Student: Which surface of the target, an mCpol domain-containing protein from Paenibacillus xylanexedens, does this minibinder cover?

The target sequence: MYEFYIRFDADNIGNKIEHNLLTGKINKAQEIHDTIQSSMLNLREIIKSHEDYVLLMSGCDDILIGTNCKNILEIEKYANFIRLTFQNLSNETLSTGIGKSIIDCLVNLRIAKISGKNIVVK

The starting binder sequence: MRRRVSEEKYDRVLRRFIKIAGDYPLGDPDVDVDAMSDEALIELGASLLRRPGPRLAFEALLAQ

Structure prediction before any mutation:
């Protein structure tokens, strides 16, 4: 049980890979896939190095972390650091939801996705 | 395997990294990297890179 949960989710990656596969651009789809895999690996290592955050779940293009930090402004700054690092590593964007429960952070992630993506919603 | 990174690439990556990380580890969102002397840039970079997370992020950017 944590004070806050943060969910990160890469924007449009599945659709981009599928589009390139459907249009015969296999090398482009491979580049996107490999870049995202490398970027996510780096993010997981960065997160694991921080004492205040716990990596709870990670997939190929998403991450869930928990924290007992109580300062929402500091958490938002950290989430933005992760988001901007991903963008600079991958040229793709990452949407983020922060909440006091897993359900709240998932709702806020959905809000980020429908509000334009590449943002943190708390 | 030893890899050499040009001074130009190192400087470019460090400037990008400071813009990404300047708000978070140091709490200074208004750092103007383009106005900094080389000495100030090196000192700020060294300060940021003492922390494992920022260092890993910088190393990943540098390896691209």
């Amino acid at each position: 049980m944590y004070e806050f949960y943060i969910r990160f989710d890469a924007d449009n990656i599945g659709n981009k890979i599928e589009h390139n596969l459907l249009t015969g651009k296999i090398n482009k789809a491979q580049e996107i896939h490999d870049t995202i895999q490398s970027s996510m690996l780096n993010l997981r290592e960065i997160i694991k190095s921080h004492e205040d955050y716990v990596l709870l779940m990670s997939g190929c293009d998403d991450i869930l972390i928990g924290t007992n930090c109580k300062n929402i402004l500091e958490i938002e700054k950290y989430a933005n650091f992760i988001r901007l690092t991903f963008q600079n590593l991958s040229n793709e964007t990452l949407s983020t939801g922060i909440g006091k429960s897993i359900i709240d952070c998932l709702v806020n992630l959905r809000i980020a996705k429908i509000s334009g993506k590449n943002i943190v919603v708390k | 395997m030893r890899r050499r990174v040009s001074e130009e690439k190192y400087d470019r990556v460090l400037r990008r990294f400071i813009k990404i990380a300047g708000d978070y580890p140091l709490g200074d969102p208004d750092v103007d990297v383009d106005a900094m002397s080389d000495e100030a840039l090196i000192e700020l970079g060294a300060s940021l890179l003492r922390r494992p997370g920022p260092r890993l992020a910088f190393e990943a950017l540098l390896a691209q």

Tutor: A mostly helical face. The binder's first helix lies against target Y78, F81, L84 and N88 and reaches H50. Its third helix covers target N42, E45, I46 and S49 and extends to L89. Every structure and binding outcome here is computed; none is measured.

Student: Trial 1 makes the replacement D11E. Which binds more tightly, the variant or the starting design?

Tutor: The variant, by prediction, so it becomes the working design on which the next trial builds. Binder position 11, in the first helix, has no lasting target contact with either side chain. Glutamate's greater preference for helices may help, but the contacts offer no explanation.

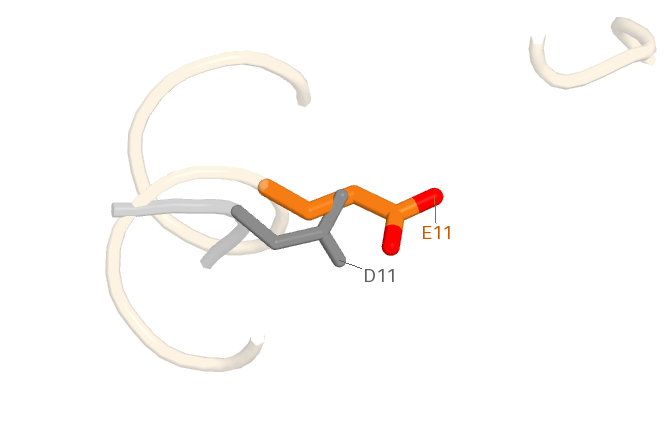
D11E is shown with the old side chain gray and the new one orange; target residues, blue in close-ups, are too distant to appear. Only one of the repeated predictions is pictured each time, with dashes for its possible hydrogen bonds; the description keeps to bonds found in a majority of the models.

Student: Which direction does binding move with F17Y/L61G?

Tutor: Sharply downward, the prediction says. Binder F17 only grazes target F81, while binder L61 rests against target N88 and L89; the variant has no reliable bound arrangement. Glycine removes a hydrophobic side chain and may loosen the helix, though the tyrosine could also contribute.

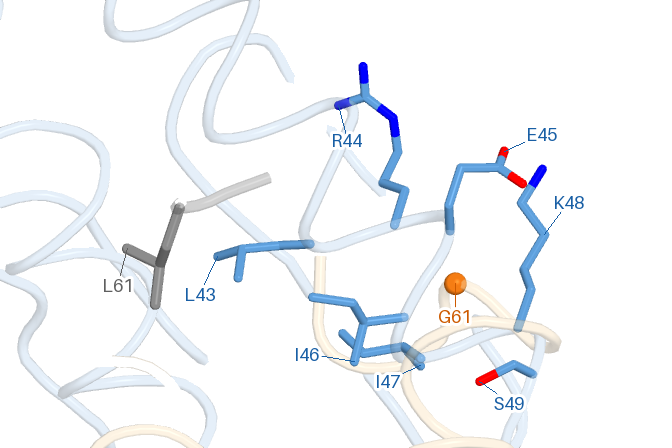
L61G is overlaid on the earlier design's pose, with target L43 through S49 drawn.

Student: Where does Y24K land relative to the working design?

Tutor: Far below it in predicted binding. Binder Y24 nestles against target Y78 and F81, and with lysine the binder cannot be placed confidently. A flexible, charged chain probably substitutes poorly for a ring among aromatic neighbours.

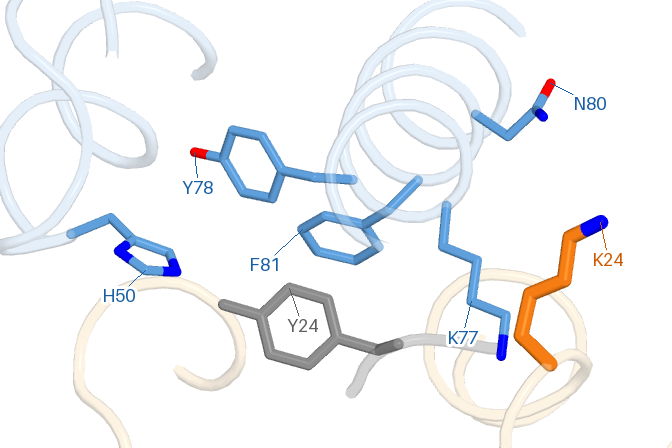
Y24K is overlaid on the earlier pose beside target H50, K77, Y78 and F81.

Student: Does R16P/A57Q make a better or a worse binder?

Tutor: A much worse one, as modelled. Binder R16 hydrogen-bonds to target N88, and binder A57 fits against target I46 and F81; afterwards, no dependable complex emerges. Proline may disrupt the first helix and glutamine may crowd the third, but their effects are not separated.

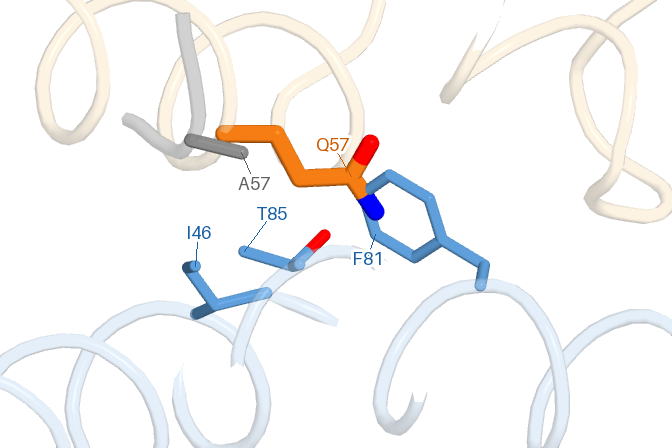
A57Q is overlaid on the earlier pose near target I46, F81 and T85.

Student: Compare V33A with the working design: which binds more tightly?

Tutor: Neither; their predictions look equivalent, and V33 stays. This binder loop position makes no persistent target contact either way. Elsewhere, target F81 gains binder F17 as a partner and loses binder A21, with no evident benefit.

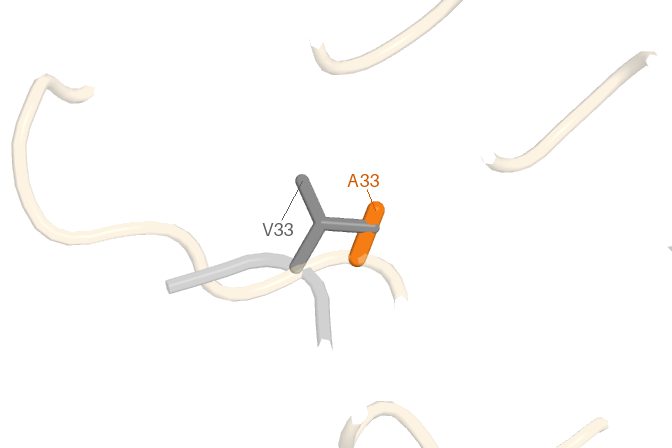
V33A is shown with no target residue near enough to draw.

Student: Which way does binding go with D23E/P25Y?

Tutor: Strongly upward in the prediction, and both replacements join the working design. Binder position 23 touches target K77 before and after. Binder P25 has no stable contact, whereas Y25 lies against target F81. The neighbours adjust: binder F17 meets target F81, binder Y24 and A57 leave it, and Y24 reaches target K77. Adding an aromatic contact and removing a helical proline are plausible benefits, though this trial cannot divide the credit between the replacements.

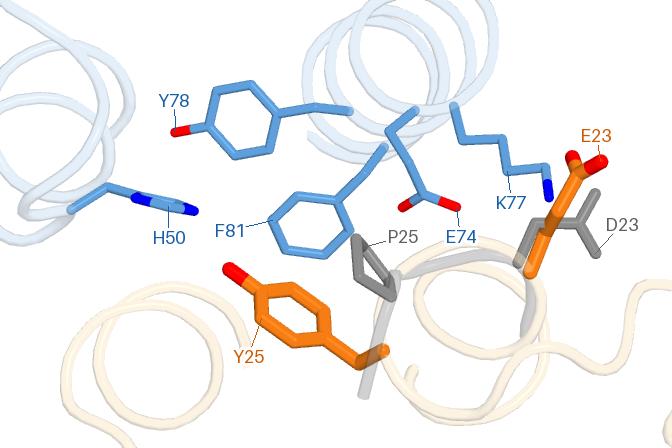
D23E/P25Y is shown with target H50, E74, K77, Y78 and F81.

Student: Where does P52A/Q64M stand against that design?

Tutor: Far below it, by computation. Binder P52 just brushes target S49, while binder Q64 leans on target L89 and hydrogen-bonds to its backbone. The variant's placement is uncertain. Methionine's side chain cannot supply such a bond, and losing proline may alter the third helix; either could matter.

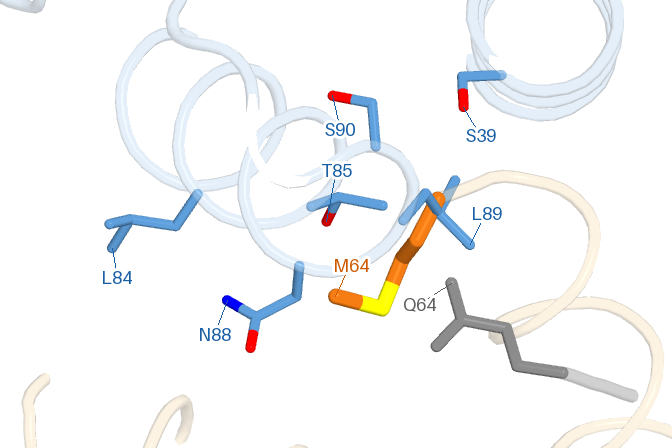
Q64M is overlaid on the earlier pose near target N88, L89 and S90.

Student: Is the binder better or worse with A57L?

Tutor: It is predicted to be much worse. Binder A57 sits against target I46, and leucine leaves no trustworthy pose. The likely reading is that this space fits a methyl group but not a larger side chain, even a hydrophobic one.

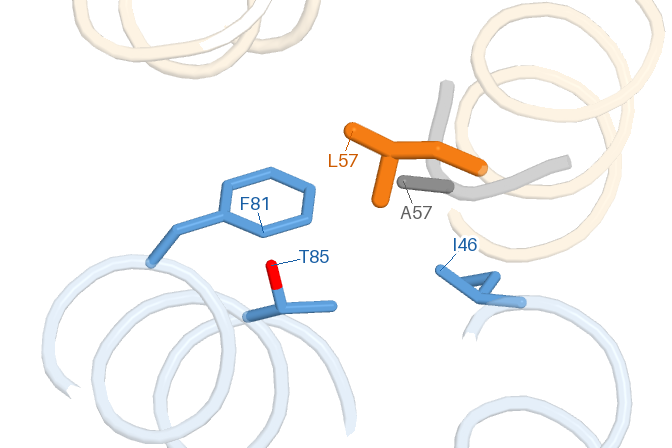
A57L is shown with target I46, F81 and T85.

Student: Which holds the target more tightly, G53Y/A60V or the working design?

Tutor: The working design, by a wide predicted margin. The backbone of binder G53 hydrogen-bonds to target S49, and binder A60 tucks against target N42 and L89. The variant cannot be positioned reliably. Both replacements add bulk, so either might hold the third helix off the surface.

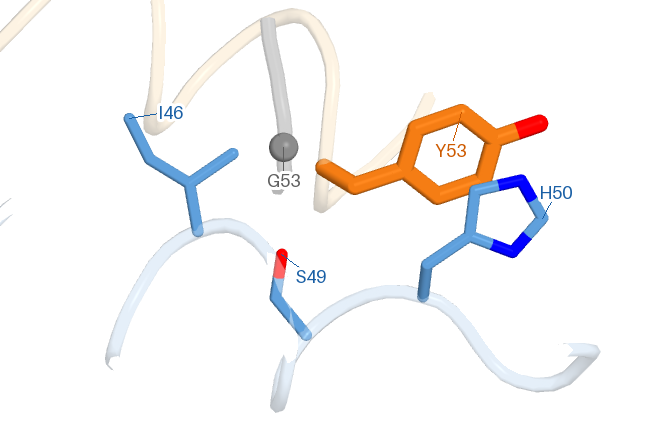
G53Y is shown with target I46, S49 and H50.

Student: In which direction does E23V move binding?

Tutor: Steeply downward, as computed. Binder E23 lies against target K77; with valine, no convincing complex forms in the model. Aspartate and glutamate both make this contact, suggesting that a negative charge suits the lysine.

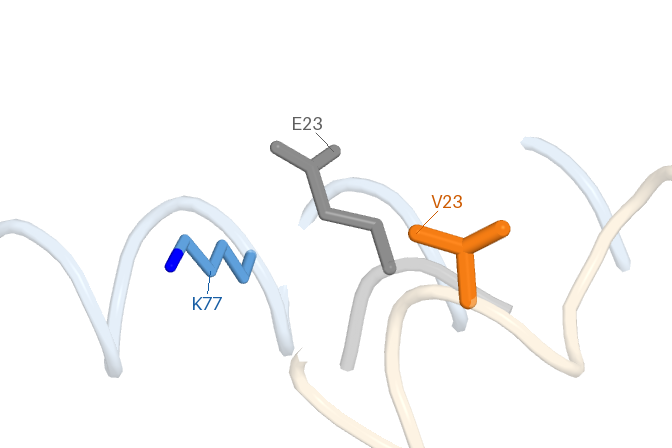
E23V is overlaid on the earlier pose beside target K77.

Student: Where does I20G/Y25L land?

Tutor: Far below the working design in predicted affinity. Binder I20 fills the space by target F81, L84 and N88, whereas glycine only skims L84 and N88. Binder L25 still reaches target F81. Elsewhere, binder A21 gains target L84 and T85, binder E23 loses target K77, and binder Y24 trades target H50 and Y78 for N80. The first helix may be shifting into the vacated space, although neither replacement is isolated.

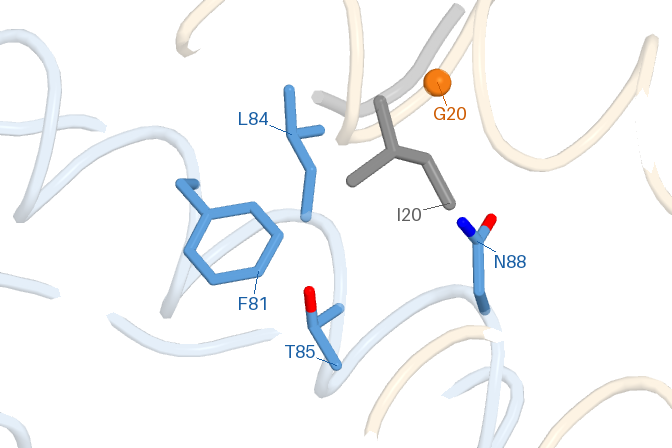
I20G is shown with target F81, L84, T85 and N88.

Student: Does F17A/Y24W improve the binder or worsen it?

Tutor: It greatly worsens predicted binding. Binder position 17 loses target F81. Binder W24 keeps target K77 and Y78 and adds F81, but touches H50 without tyrosine's hydrogen bond. Binder P54 also gains target F81, while binder A57 loses target I46. The missing phenyl ring, the bulkier tryptophan or both could be responsible.

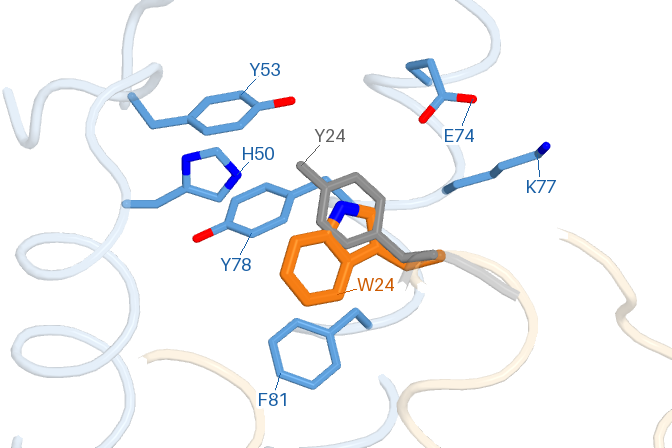
Y24W is shown among target H50, K77, Y78 and F81.

Student: Between Y25M and the working design, which binds more tightly?

Tutor: The working design is expected to, by far. Binder Y25 contacts target F81, but methionine finds no steady partner, and binder Y24 picks up that target ring instead. This single replacement suggests that tyrosine contributes something of its own beyond displacing proline.

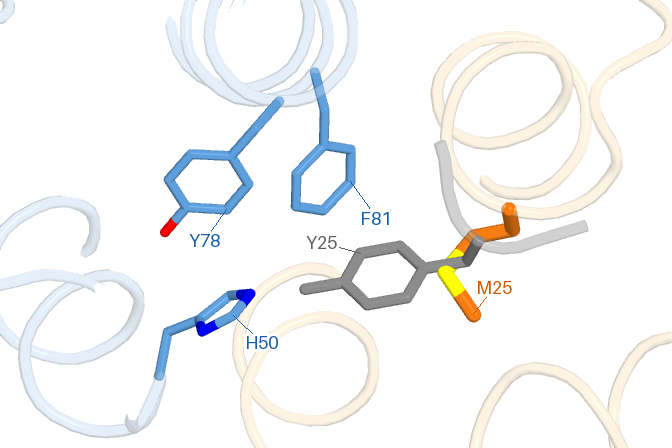
Y25M is shown with target H50, Y78 and F81.

Student: Which way does I20Q take binding?

Tutor: A long way down, in the model. Like isoleucine, binder Q20 touches target F81 and L84; it also meets target T85 and hydrogen-bonds to T85 and N88. Those bonds probably fail to repay the cost of taking an amide out of water and setting it against hydrophobic residues.

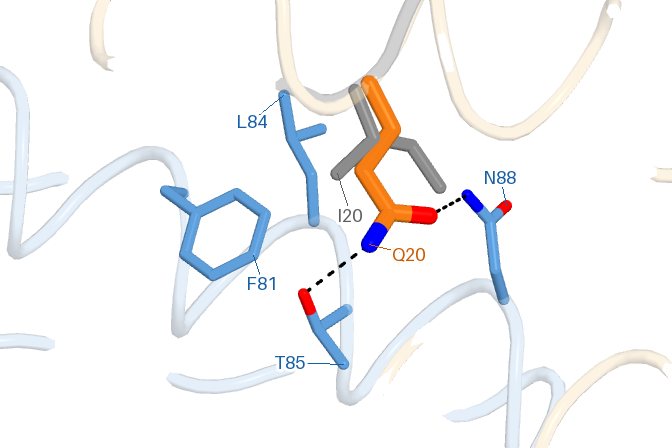
I20Q is shown with target F81, L84, T85 and N88.

Student: Where does L56K fall relative to the working design?

Tutor: Below it, a plain rather than large predicted loss. Binder L56 covers target E45 and I46; lysine keeps both and adds target S49. Any attraction to the glutamate apparently counts for less than leucine's hydrophobic fit.

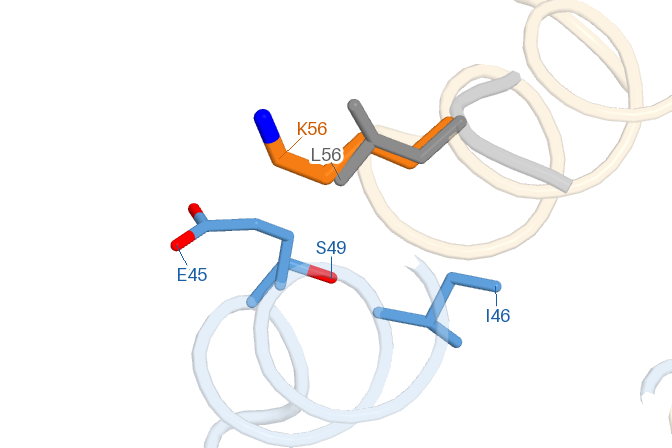
L56K is shown with target E45, I46 and S49.

Student: Is Y24L/L56W a better or a worse binder?

Tutor: Much worse, by prediction. Binder Y24 hydrogen-bonds to target H50 and rests on K77 and Y78, while binder L56 meets target E45 and I46. The variant's pose is too uncertain to assign contacts. Leucine lacks tyrosine's ring and hydroxyl, and tryptophan may be oversized, but their shares are unknown.

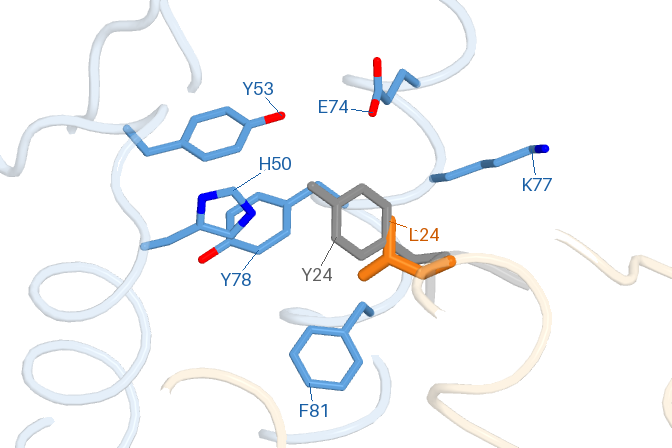
Y24L is shown among target H50, K77, Y78 and F81.

Student: Compare G22A/I42L with the working design: which is tighter?

Tutor: The variant is predicted to be, and both replacements are carried forward. Binder positions 22 and 42, in the first and second helices, have no sustained target contact before or after, so contacts do not explain the gain. Alanine and leucine both favor helices and might steady the fold.

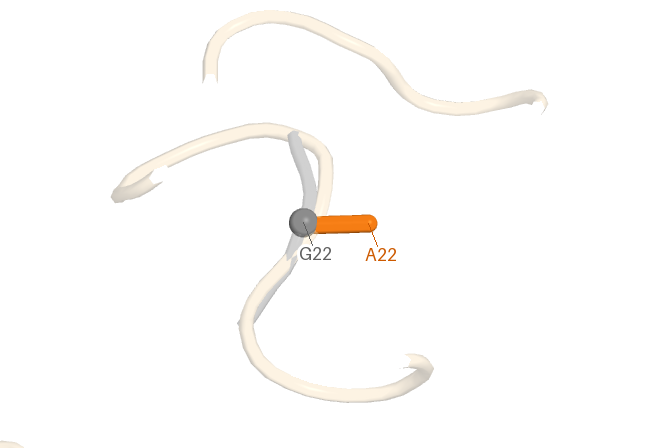
G22A is shown with no target residue close enough to appear.

Student: Which direction does binding take with I20T/L56T?

Tutor: Far downward, as modelled. Binder T20 retains target F81 and L84 and hydrogen-bonds to N88, and binder T56 retains target E45 and I46. Binder A57 gains target F81, while binder A60 loses target L89. The smaller, more polar threonines probably cover these patches less well, though either could dominate the loss.

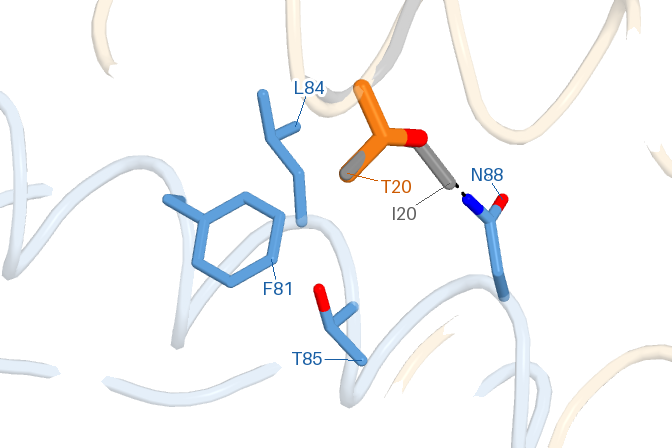
I20T is shown with target F81, L84, T85 and N88.

Student: Where does A57P land against the working design?

Tutor: Far below it in computed binding. Binder A57 touches target I46, whereas the proline variant has no credible placement. Proline lacks the backbone hydrogen that a helix uses for bonding, so it probably distorts the third helix.

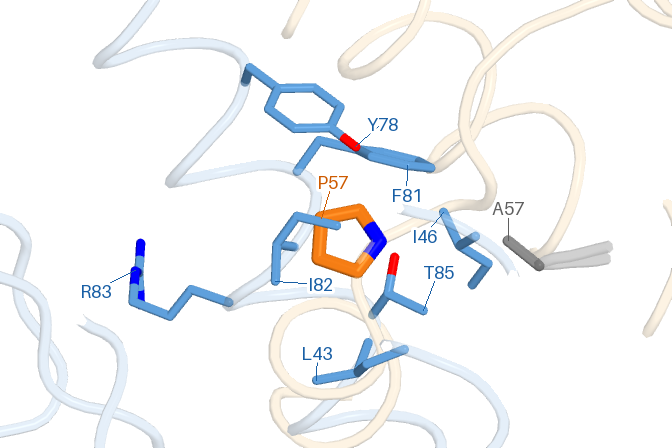
A57P is overlaid on the earlier pose near target I46, F81, I82 and T85.

Student: Which design is best overall?

Tutor: The one carrying D11E/G22A/D23E/P25Y/I42L. It is predicted to bind far better than the start, with a confidently modelled interface.

Its sequence: MRRRVSEEKYERVLRRFIKIAAEYYLGDPDVDVDAMSDEALLELGASLLRRPGPRLAFEALLAQ

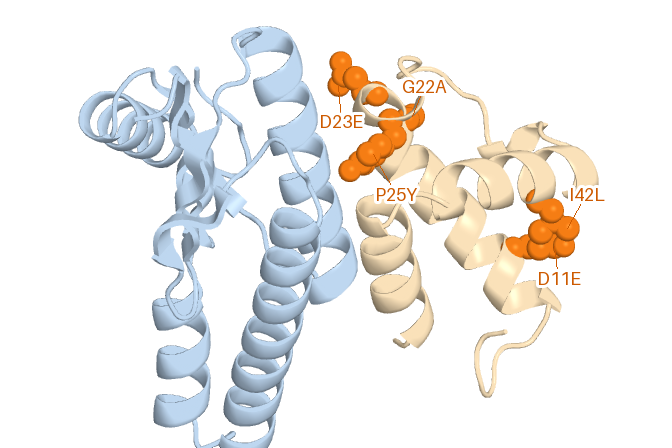
The whole final complex shows the target in pale blue and the binder in pale orange, with side chains that differ from the start as orange spheres.

Student: What does this target want from a binder?

Tutor: The predictions favor a first helix that surrounds target F81 with hydrophobic and aromatic side chains. That means isoleucine at binder position 20 and tyrosine at 25, accompanied by binder F17 and A21. They also favor tyrosine at binder 24, for target H50 and Y78, and an acidic residue at binder 23, beside target K77.

On the third helix, they favor leucine at binder 56 and alanine at 57, both against target I46. Binder G53 and A60 seem best kept small, and binder L61 and Q64 retained around target L89, although that evidence comes only from paired replacements. Away from the interface, helix-friendly residues may help.

The predictions argue against bulk or proline at binder 57, polar substitutes at 20 or 56, and giving up either tyrosine or the negative charge at 23. On this surface, an added hydrogen bond is no assurance of tighter predicted binding when it costs a hydrophobic fit.